User: The target is a KTSC domain-containing protein from Pseudomonadota: MEMIAVHSSAMTAVGYDPATRRMRIRFEQGHSYDFCGVPSAIHNGLMAAVSKGAYYNQHIRDRYQC

The starting antibody Fv, numbered sequentially along each chain, is: VH: QVQLVQSGAEVKKPGSSVKVSCKASGGSLSSSYVSWVRQAPGQGLEWMGWIIPSSGTANYAQKFQGRVIITADESSNTAYMELNSLKSEDTAVYYCAKYESFRLDEESDVKILIPAIWGQGTMVTVSS VL: DIVLTQTPLSLPVSLGDQASISCRSSQSLVYSGGNSFLHWYLQKPGQSPKLLIYKASDRASGVPDRFSGSGSGTDFTLKISRVEAEDLGVYFCSQNLQTPIYTFGAGTKLELK

Structure prediction before any mutation:
């Protein structure tokens, strides 16, 4: 999975595989978490978000557990 | 080997709109991000916004909020930029650019996104 | 907002000269892990911009080794060891630390004396 660097107070990198709908987020603290069944619209919204931390809490947290 | 071909030059009157197209060949825009950048005659490069073509999600520079609309059509592999309420200061060459991912270092699986493939540019002239 | 300031704005040279172009950022461009998200483009007359250097010092594919980039954080330099006619044009620095926002320097025109 290709991890793309992002500048955010919450996270440092995001990876997404549209074929498998798997997403990985590397958080600022150094932990990485995998998410499953993630629609491309959710990933694209995260990448476009002004606050990636706020987007994560509103749209991703607790919703796409593997 | 991806190439971006833009629509032809346009001459417009103040107050009108222009829509510039950017068609990709040799690869899909849906696998990438696209930016629009303009350059007034004799001046520097100005980033206008970007789009994620697979979702249609667009983001705009604050200067252009409310006047620019960036869209994409996956079936034609084409991105579009529309600029409304044209003024003489909008006279510029408008470029589309496709992002490429580059390795952070040899050991890292982290990449950075950089506009690396550019269209040939579209001159838009706004005059009375 | 990250502002990039290039100096000089115009750089007259003779072919074979060494050229040096500076880019200063209003904020540090260091990404976690120590890389600086500063890039260089060349725009030759009548052409679109072409990526030369990314991450301050890495040459893009096909770029001759007479081009070298250096610097970290806020101060960056592009050097051309021996200017050739094909190197003439406008050089822009650019940063993408705060994607989706991209910032470009004003450009440095490399031109014959």
């Amino acid at each position: 999975m290709e991890m793309i660097a992002v500048h955010s107070s919450a996270m440092t990198a995001v990876g997404y595989d549209p074929a498998t709908r798997r997403m990985r987020i590397r958080f600022e603290q150094g932990h990485s978490y995998d998410f499953c069944g993630v629609p491309s619209a959710i990933h694209n919204g995260l990448m476009a978000a002004v606050s990636k931390g706020a987007y994560y809490n509103q749209h991703i947290r607790d919703r796409y557990q593997c | 080997q991806v190439q971006l071909v833009q629509s032809g030059a346009e001459v417009k009157k103040p107050g009108s709109s222009v829509k510039v197209s950017c068609k990709a060949s040799g690869g899909s825009l849906s696998s990438s991000y696209v930016s629009w950048v303009r350059q007034a005659p004799g001046q520097g490069l100005e980033w206008m916004g970007w789009i994620i073509p697979s979702s249609g999600t667009a983001n705009y520079a604050q200067k252009f909020q409310g006047r620019v609309i960036i869209t994409a059509d996956e079936s034609s592999n084409t991105a579009y930029m529309e600029l409304n309420s044209l003024k003489s200061e909008d006279t510029a060459v408008y470029y589309c650019a496709k992002y490429e991912s580059f390795r952070l270092d040899e050991e890292s699986d982290v990449k950075i996104l950089i506009p690396a493939i550019w269209g040939q540019g579209t001159m838009v002239t706004v005059s009375s | 907002d990250i502002v990039l300031t290039q100096t000089p704005l115009s750089l007259p040279v003779s072919l074979g000269d060494q050229a040096s172009i500076s880019c200063r950022s209003s904020q540090s461009l260091v990404y976690s892990g120590g890389n600086s998200f500063l890039h260089w483009y060349l725009q030759k007359p009548g052409q679109s911009p072409k990526l030369l250097i990314y991450k301050a010092s890495d040459r893009a594919s096909g770029v001759p080794d007479r081009f070298s980039g250096s610097g970290s954080g806020t101060d960056f330099t592009l050097k051309i060891s021996r200017v050739e006619a094909e190197d003439l044009g406008v050089y822009f620095c650019s940063q993408n630390l705060q994607t989706p926002i991209y910032t470009f320097g004003a450009g440095t025109k490399l031109e014959l004396k």

Expert: Every structure and outcome discussed here comes from computation, with no affinity actually measured.

User: Using H: and L: for the antibody chains and no prefix for the target, the first candidate is H:Leu113 to Phe. This CDR-H3 leucine rests against Ile4. What happens to predicted binding?

Expert: It gets weaker. No reliable pose emerges, so the new contacts are unknown, and crowding by the larger ring is only a guess.

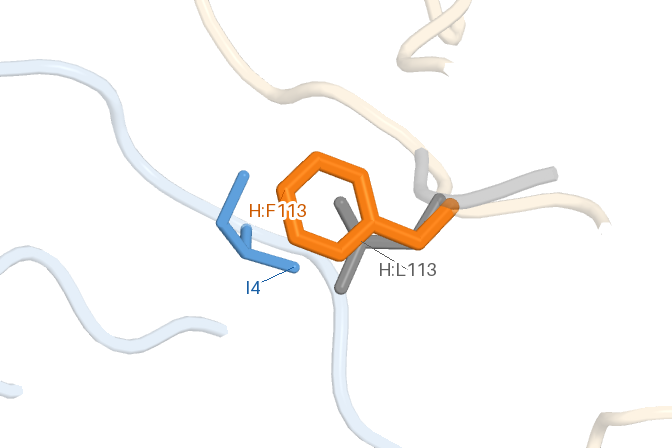
H:Leu113 to Phe beside Ile4, with the old side chain gray, the new one orange and target residues blue. The close-ups each come from a single predicted structure, whose polar contacts are dashed; the text goes by what most predictions agree on, which may be fewer bonds.

User: L:Thr99, in CDR-L3, has no consistent target contact. Does L:Thr99 to Arg show enhanced predicted affinity over the running best?

Expert: No, diminished. The arginine reaches Val50, and L:Ser32 picks up Thr12. These extra contacts don't explain the loss, though a charged group may sit poorly beside valine.

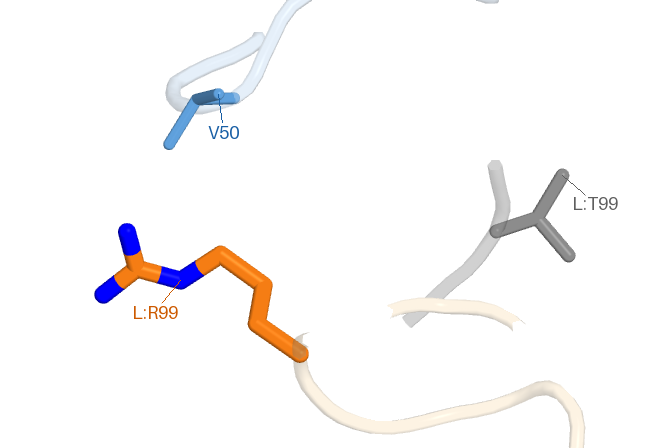
L:Thr99 to Arg near Val50, with the old binder overlaid on the new pose.

User: H:Ser101, in CDR-H3, hydrogen-bonds to Glu2. How should H:Ser101 to Met rank against the running best?

Expert: Above it in predicted binding, so it becomes the running best. Methionine lies against both Glu2 and Ile4, while H:Lys111 stops packing against Glu2. Covering the nonpolar Ile4 probably outweighs the lost hydrogen bond.

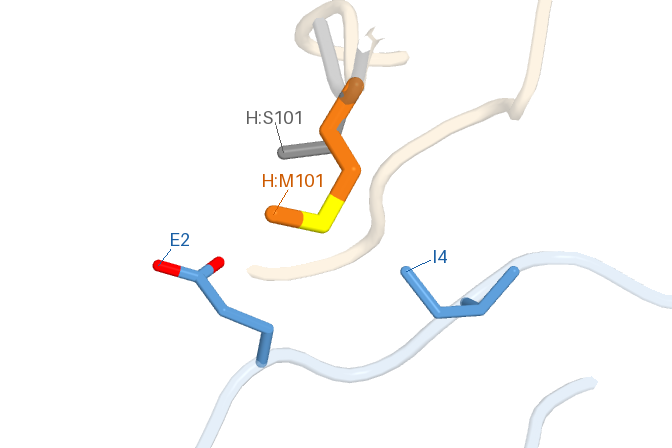
H:Ser101 to Met with Glu2 and Ile4.

User: What happens if we go with H:Leu113 to Tyr, replacing the leucine that touches Ile4?

Expert: Predicted binding gets much weaker. Tyrosine still touches Ile4, so the contact itself survives. Taken with phenylalanine, this suggests that a bulky, flat ring fits here less well than leucine.

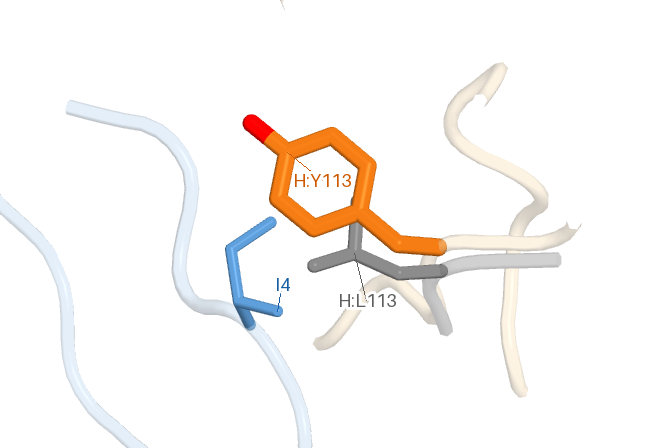
H:Leu113 to Tyr next to Ile4.

User: H:Val110, in CDR-H3, nestles against Met3, Ala5 and Ala13. Does H:Val110 to Asn enhance affinity?

Expert: No, the prediction is sharply diminished. Asparagine hydrogen-bonds to Arg26 but gives up all of that packing. Those strand residues form a nonpolar patch, and an exposed hydrogen bond is probably poor compensation for uncovering it.

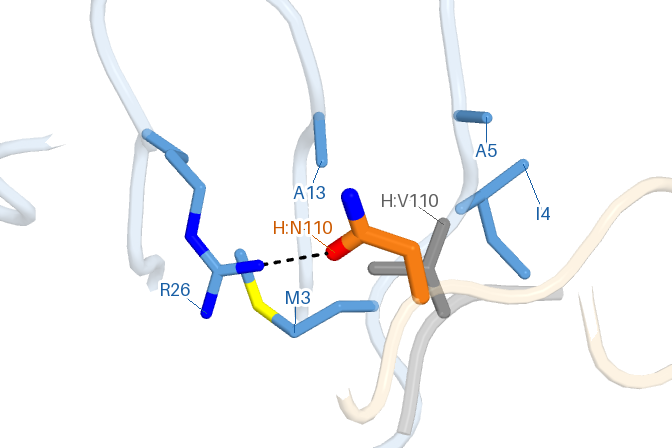
H:Val110 to Asn among Met3, Ile4, Ala5, Ala13 and Arg26.

User: In the running best, H:Trp50 of CDR-H2 leans on Met47 in a target helix. Where should H:Trp50 to Pro rank?

Expert: Above the running best in the predictions, and it is carried forward. Proline makes no lasting target contact, so the contacts don't account for the gain. Removing a large ring might let the rest of the interface settle more comfortably.

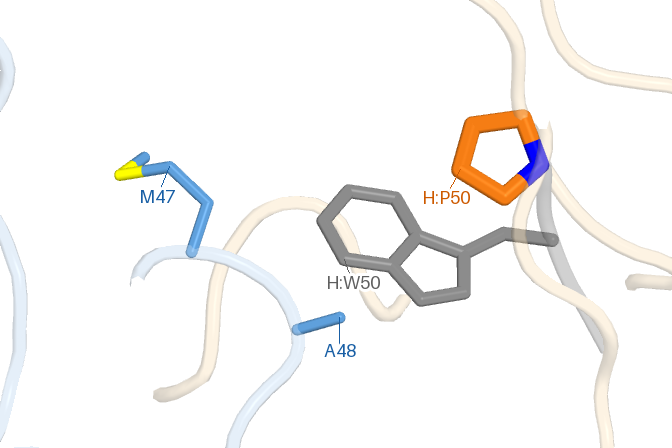
H:Trp50 to Pro near Met47 and Ala48.

User: What happens with H:Val110 to Thr plus L:Tyr31 to His? The valine covers Met3, Ala5 and Ala13. The CDR-L1 tyrosine lies against Ala5, Val6 and Thr12, and hydrogen-bonds to the Thr12 backbone.

Expert: Modelled binding gets weaker. Threonine keeps Ala5 and hydrogen-bonds to Arg26. Histidine also keeps Ala5 and hydrogen-bonds to the backbones of Val6 and Thr12. Both trade packing for polar contacts, a plausible cost, but their shares can't be separated.

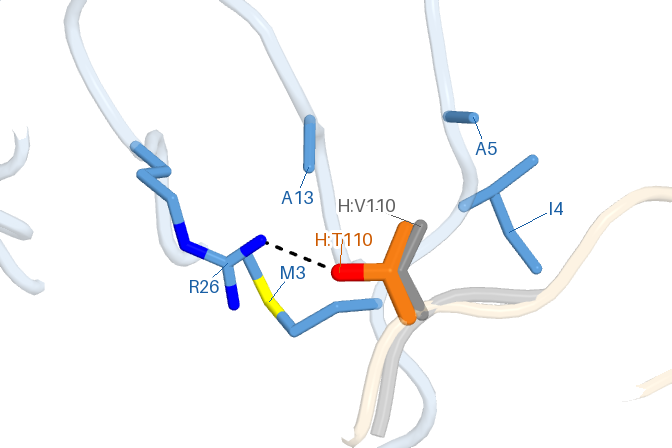
H:Val110 to Thr with Met3, Ile4, Ala5, Ala13 and Arg26.

User: Does H:Val110 to Glu, at that same Met3, Ala5 and Ala13 patch, give enhanced affinity?

Expert: No, it is predicted to be greatly diminished. Glutamate leaves the patch and forms a salt bridge with Arg26, while H:Asp109 loses its own. L:Tyr31 also stops packing on Thr12, and L:Phe37 loses Ala5. Like the other polar replacements, it seems to give up valuable nonpolar cover, here just to take over an existing charge pair.

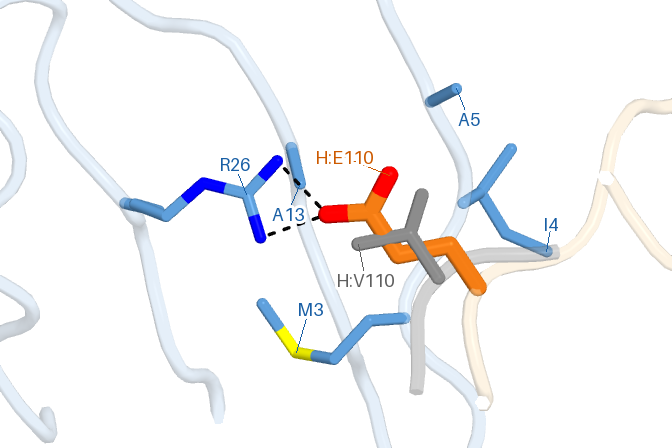
H:Val110 to Glu with Arg26, Met3, Ile4, Ala5 and Ala13.

User: H:Asn59, in CDR-H2, grazes Asn44 and Ala48, and L:Leu97, in CDR-L3, sits against His7. How should H:Asn59 to Leu with L:Leu97 to Thr rank?

Expert: Below the running best, by prediction. The new leucine only brushes Ala48, and threonine still meets His7. H:Val110 gains Ile4, L:Phe37 gains Val6, and L:Val30 forms a backbone hydrogen bond to His7, but H:Met101 loses Ile4. These mixed shifts don't single out a cause or either replacement.

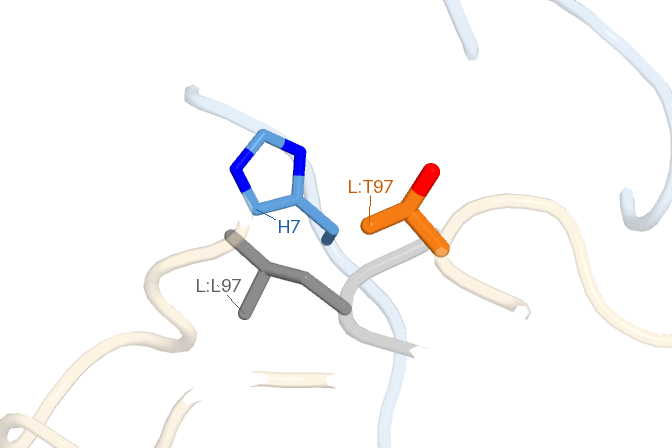
L:Leu97 to Thr beside His7.

User: H:Thr57, in CDR-H2, touches Asn44 on the helix. What happens with H:Thr57 to Ser?

Expert: Nothing really; predicted binding is roughly unchanged, and the running best stays. Serine has no persistent target contact, but H:Ile52 now meets Asn44, which may make up for the missing methyl group.

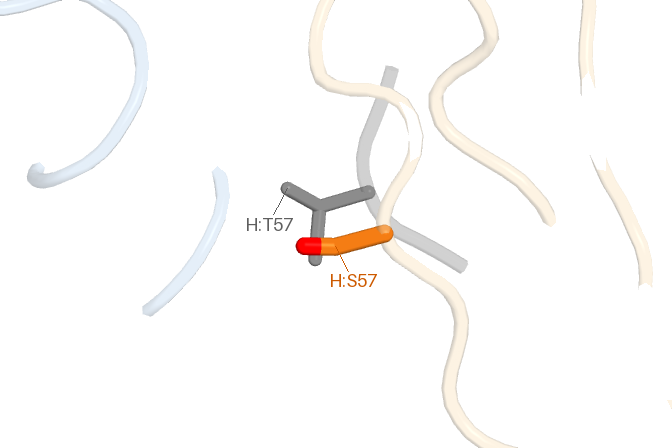
H:Thr57 to Ser, with the old binder overlaid on the new pose and no target residue near enough to draw.

User: Is affinity enhanced by H:Thr57 to Leu, again replacing the threonine against Asn44?

Expert: No, computed affinity is diminished. Leucine keeps the Asn44 contact and H:Ile52 joins it, so lost contacts aren't the explanation. A small polar residue may simply suit this polar spot better than a larger greasy one.

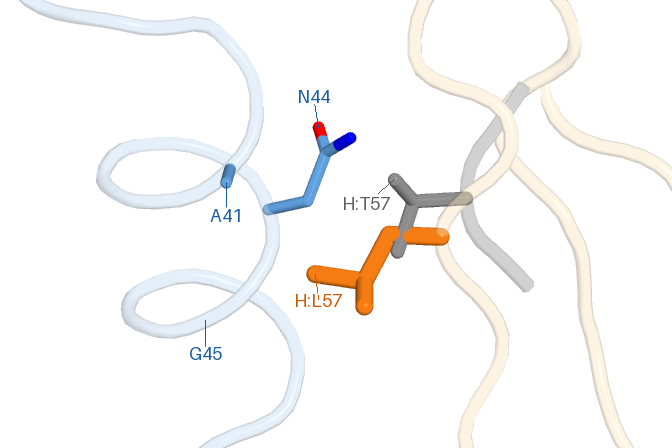
H:Thr57 to Leu near Ala41, Asn44 and Gly45.

User: How should L:Tyr31 to Phe with L:Leu97 to Lys rank? The tyrosine spans Ala5, Val6 and Thr12 with its hydrogen bond to the Thr12 backbone, and the leucine contacts His7.

Expert: Far below the running best in predicted binding. Phenylalanine loses all the tyrosine's contacts and merely skims His7. Lysine stays against His7, and L:Phe37 loses Ala5. The hydroxyl may be what holds the ring in place, although the lysine could also contribute to the drop.

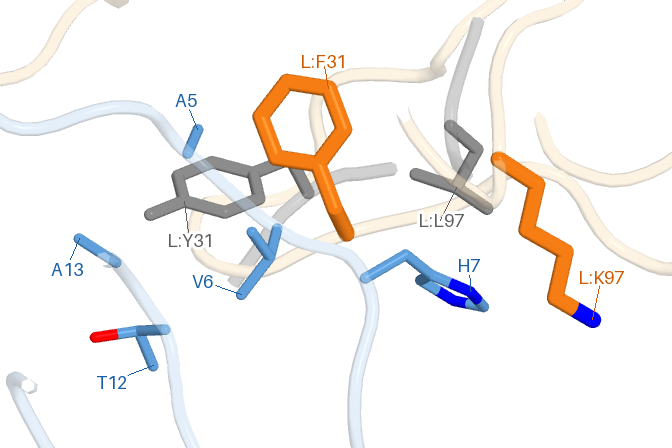
L:Tyr31 to Phe and L:Leu97 to Lys with Ala5, Val6, His7, Thr12 and Ala13.

User: L:Phe37, in CDR-L1, presses on Ala5, and L:Leu97 on His7. What happens with L:Phe37 to Val and L:Leu97 to Ser?

Expert: Binding is expected to be much weaker. Valine no longer holds a target contact. Serine keeps His7 and adds a backbone-to-backbone hydrogen bond with it, and L:Ile101 reaches Ala48. Shrinking both side chains probably loosens the fit, with neither isolated as the cause.

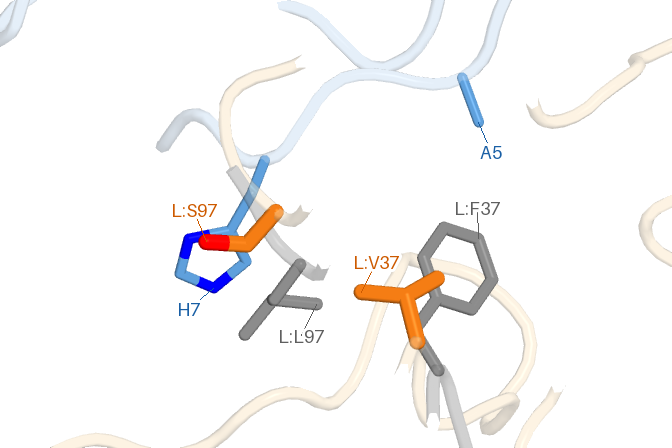
L:Leu97 to Ser and L:Phe37 to Val with Ala5 and His7.

User: H:Tyr33, in CDR-H1, only lightly touches His43 and Met47. Does H:Tyr33 to Val enhance affinity?

Expert: No, predicted affinity is diminished. Valine makes no regular target contact, though H:Ile52 gains Asn44. The lost contacts seem too faint to explain much, so the ring may also support neighboring loops.

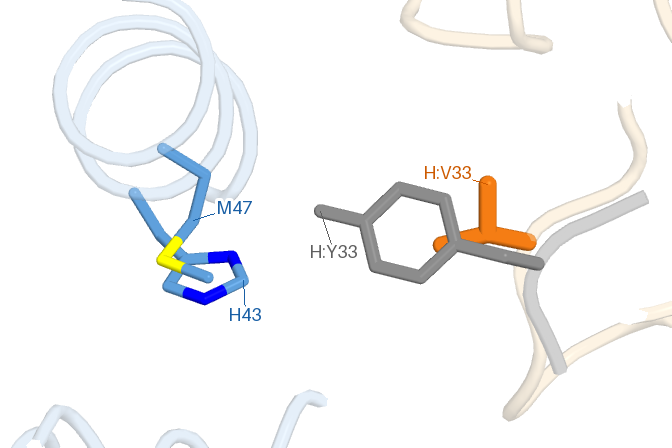
H:Tyr33 to Val near His43 and Met47.

User: Where should L:Leu97 to His rank on its own, replacing the leucine against His7?

Expert: Below the running best in the modelling. Histidine stays against His7 and adds a hydrogen bond to it. That bond may not repay the cost of taking a polar group out of water, and leucine may fit the space better.

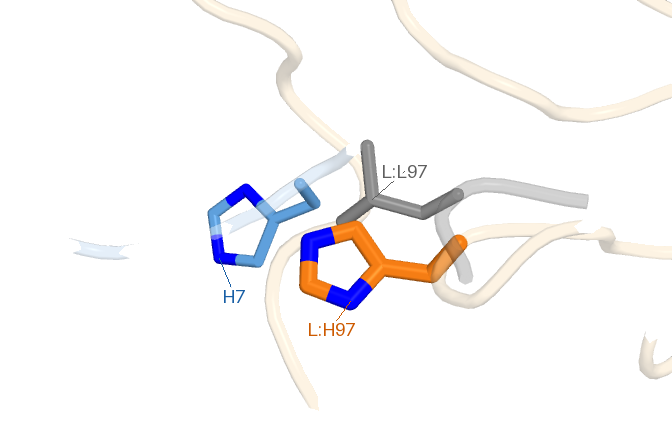
L:Leu97 to His facing His7.

User: What happens with H:Leu113 to Arg, where the leucine meets Ile4?

Expert: Predicted binding gets far weaker. Arginine still touches Ile4, and H:Lys111 regains its packing against Glu2. Phenylalanine, tyrosine and arginine are all larger than leucine, which suggests limited room, and arginine also brings charge to a nonpolar partner.

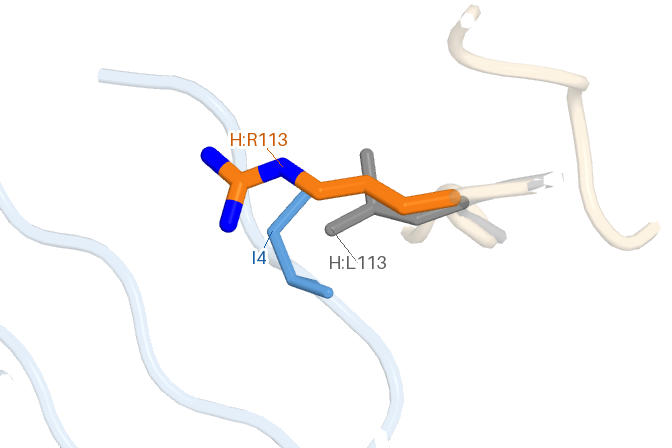
H:Leu113 to Arg beside Ile4.

User: H:Met101 lies against Glu2 and Ile4. H:Lys111, also in CDR-H3, forms a salt bridge with Glu2 and backbone-to-backbone hydrogen bonds with Met3 and Ala5. Does H:Met101 to Ser with H:Lys111 to Tyr enhance affinity?

Expert: Yes, it is enhanced in the predictions, making this the running best. Serine restores the original hydrogen bond to Glu2. Tyrosine gives up the salt bridge but packs against Glu2 and keeps the backbone bonds. Since serine trailed methionine earlier, tyrosine is the likelier source of the gain, but the two may work together, one covering Glu2 while the other bonds to it.

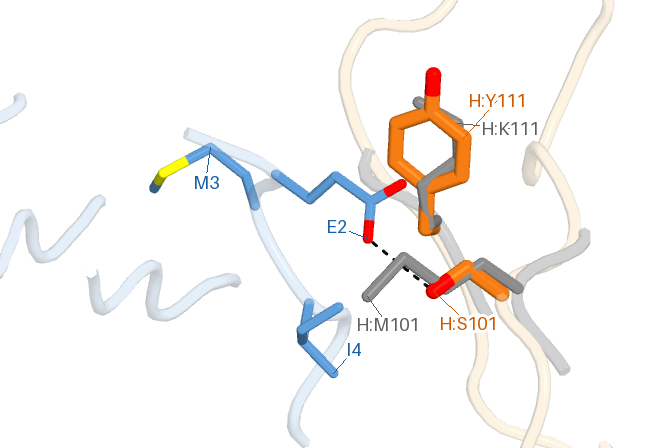
H:Lys111 to Tyr and H:Met101 to Ser with Glu2, Met3 and Ile4.

User: How should L:Phe37 to Ser with L:Leu97 to His rank? The old residues contact Ala5 and His7, respectively.

Expert: Far below the running best in predicted binding. Serine loses Ala5, while histidine again touches and hydrogen-bonds to His7. L:Tyr31 loses Val6 and its bond to the Thr12 backbone. Histidine alone cost less, albeit in an earlier design, which suggests the L:Phe37 ring matters, perhaps by bracing L:Tyr31.

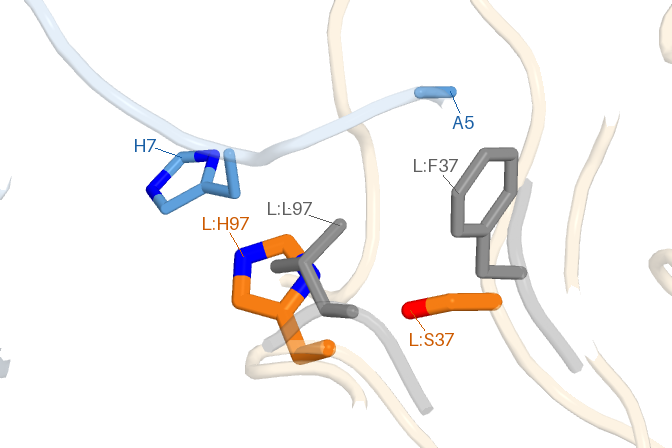
L:Leu97 to His and L:Phe37 to Ser with Ala5 and His7.

User: Which design is best overall?

Expert: The one carrying H:Trp50 to Pro and H:Lys111 to Tyr, with H:Ser101 back as it began. Its predicted binding is far better than the start's, and its interface is modelled with confidence.

Its sequence is: VH: QVQLVQSGAEVKKPGSSVKVSCKASGGSLSSSYVSWVRQAPGQGLEWMGPIIPSSGTANYAQKFQGRVIITADESSNTAYMELNSLKSEDTAVYYCAKYESFRLDEESDVYILIPAIWGQGTMVTVSS VL: DIVLTQTPLSLPVSLGDQASISCRSSQSLVYSGGNSFLHWYLQKPGQSPKLLIYKASDRASGVPDRFSGSGSGTDFTLKISRVEAEDLGVYFCSQNLQTPIYTFGAGTKLELK

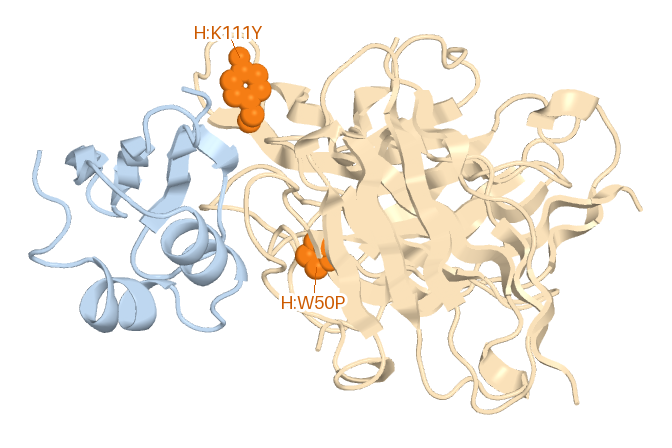
The whole final complex, with the target pale blue, the binder pale orange and side chains that differ from the start as orange spheres.

User: What does this target want from a binder?

Expert: The predictions favor a close fit along Glu2 to His7. CDR-H3 pairs its backbone with Met3 and Ala5, and needs compact nonpolar side chains: H:Val110 over Met3, Ala5 and Ala13, and H:Leu113 against Ile4. H:Tyr111 and H:Ser101 together suit Glu2, while H:Asp109 pairs with Arg26.

On the light chain, they favor aromatic L:Tyr31 and L:Phe37 around Ala5, with the tyrosine bonded to the Thr12 backbone, though both were changed only alongside other residues. L:Leu97 suits His7. Toward the helix, H:Ser55 hydrogen-bonds to Asn44, and the preferences are H:Pro50, H:Tyr33 and a small residue at H:57.

They disfavor polar residues at H:110, larger ones at H:113, arginine at L:99 and shrinking L:Phe37. Above all, avoid giving up well-fitted nonpolar packing just to add a hydrogen bond or salt bridge.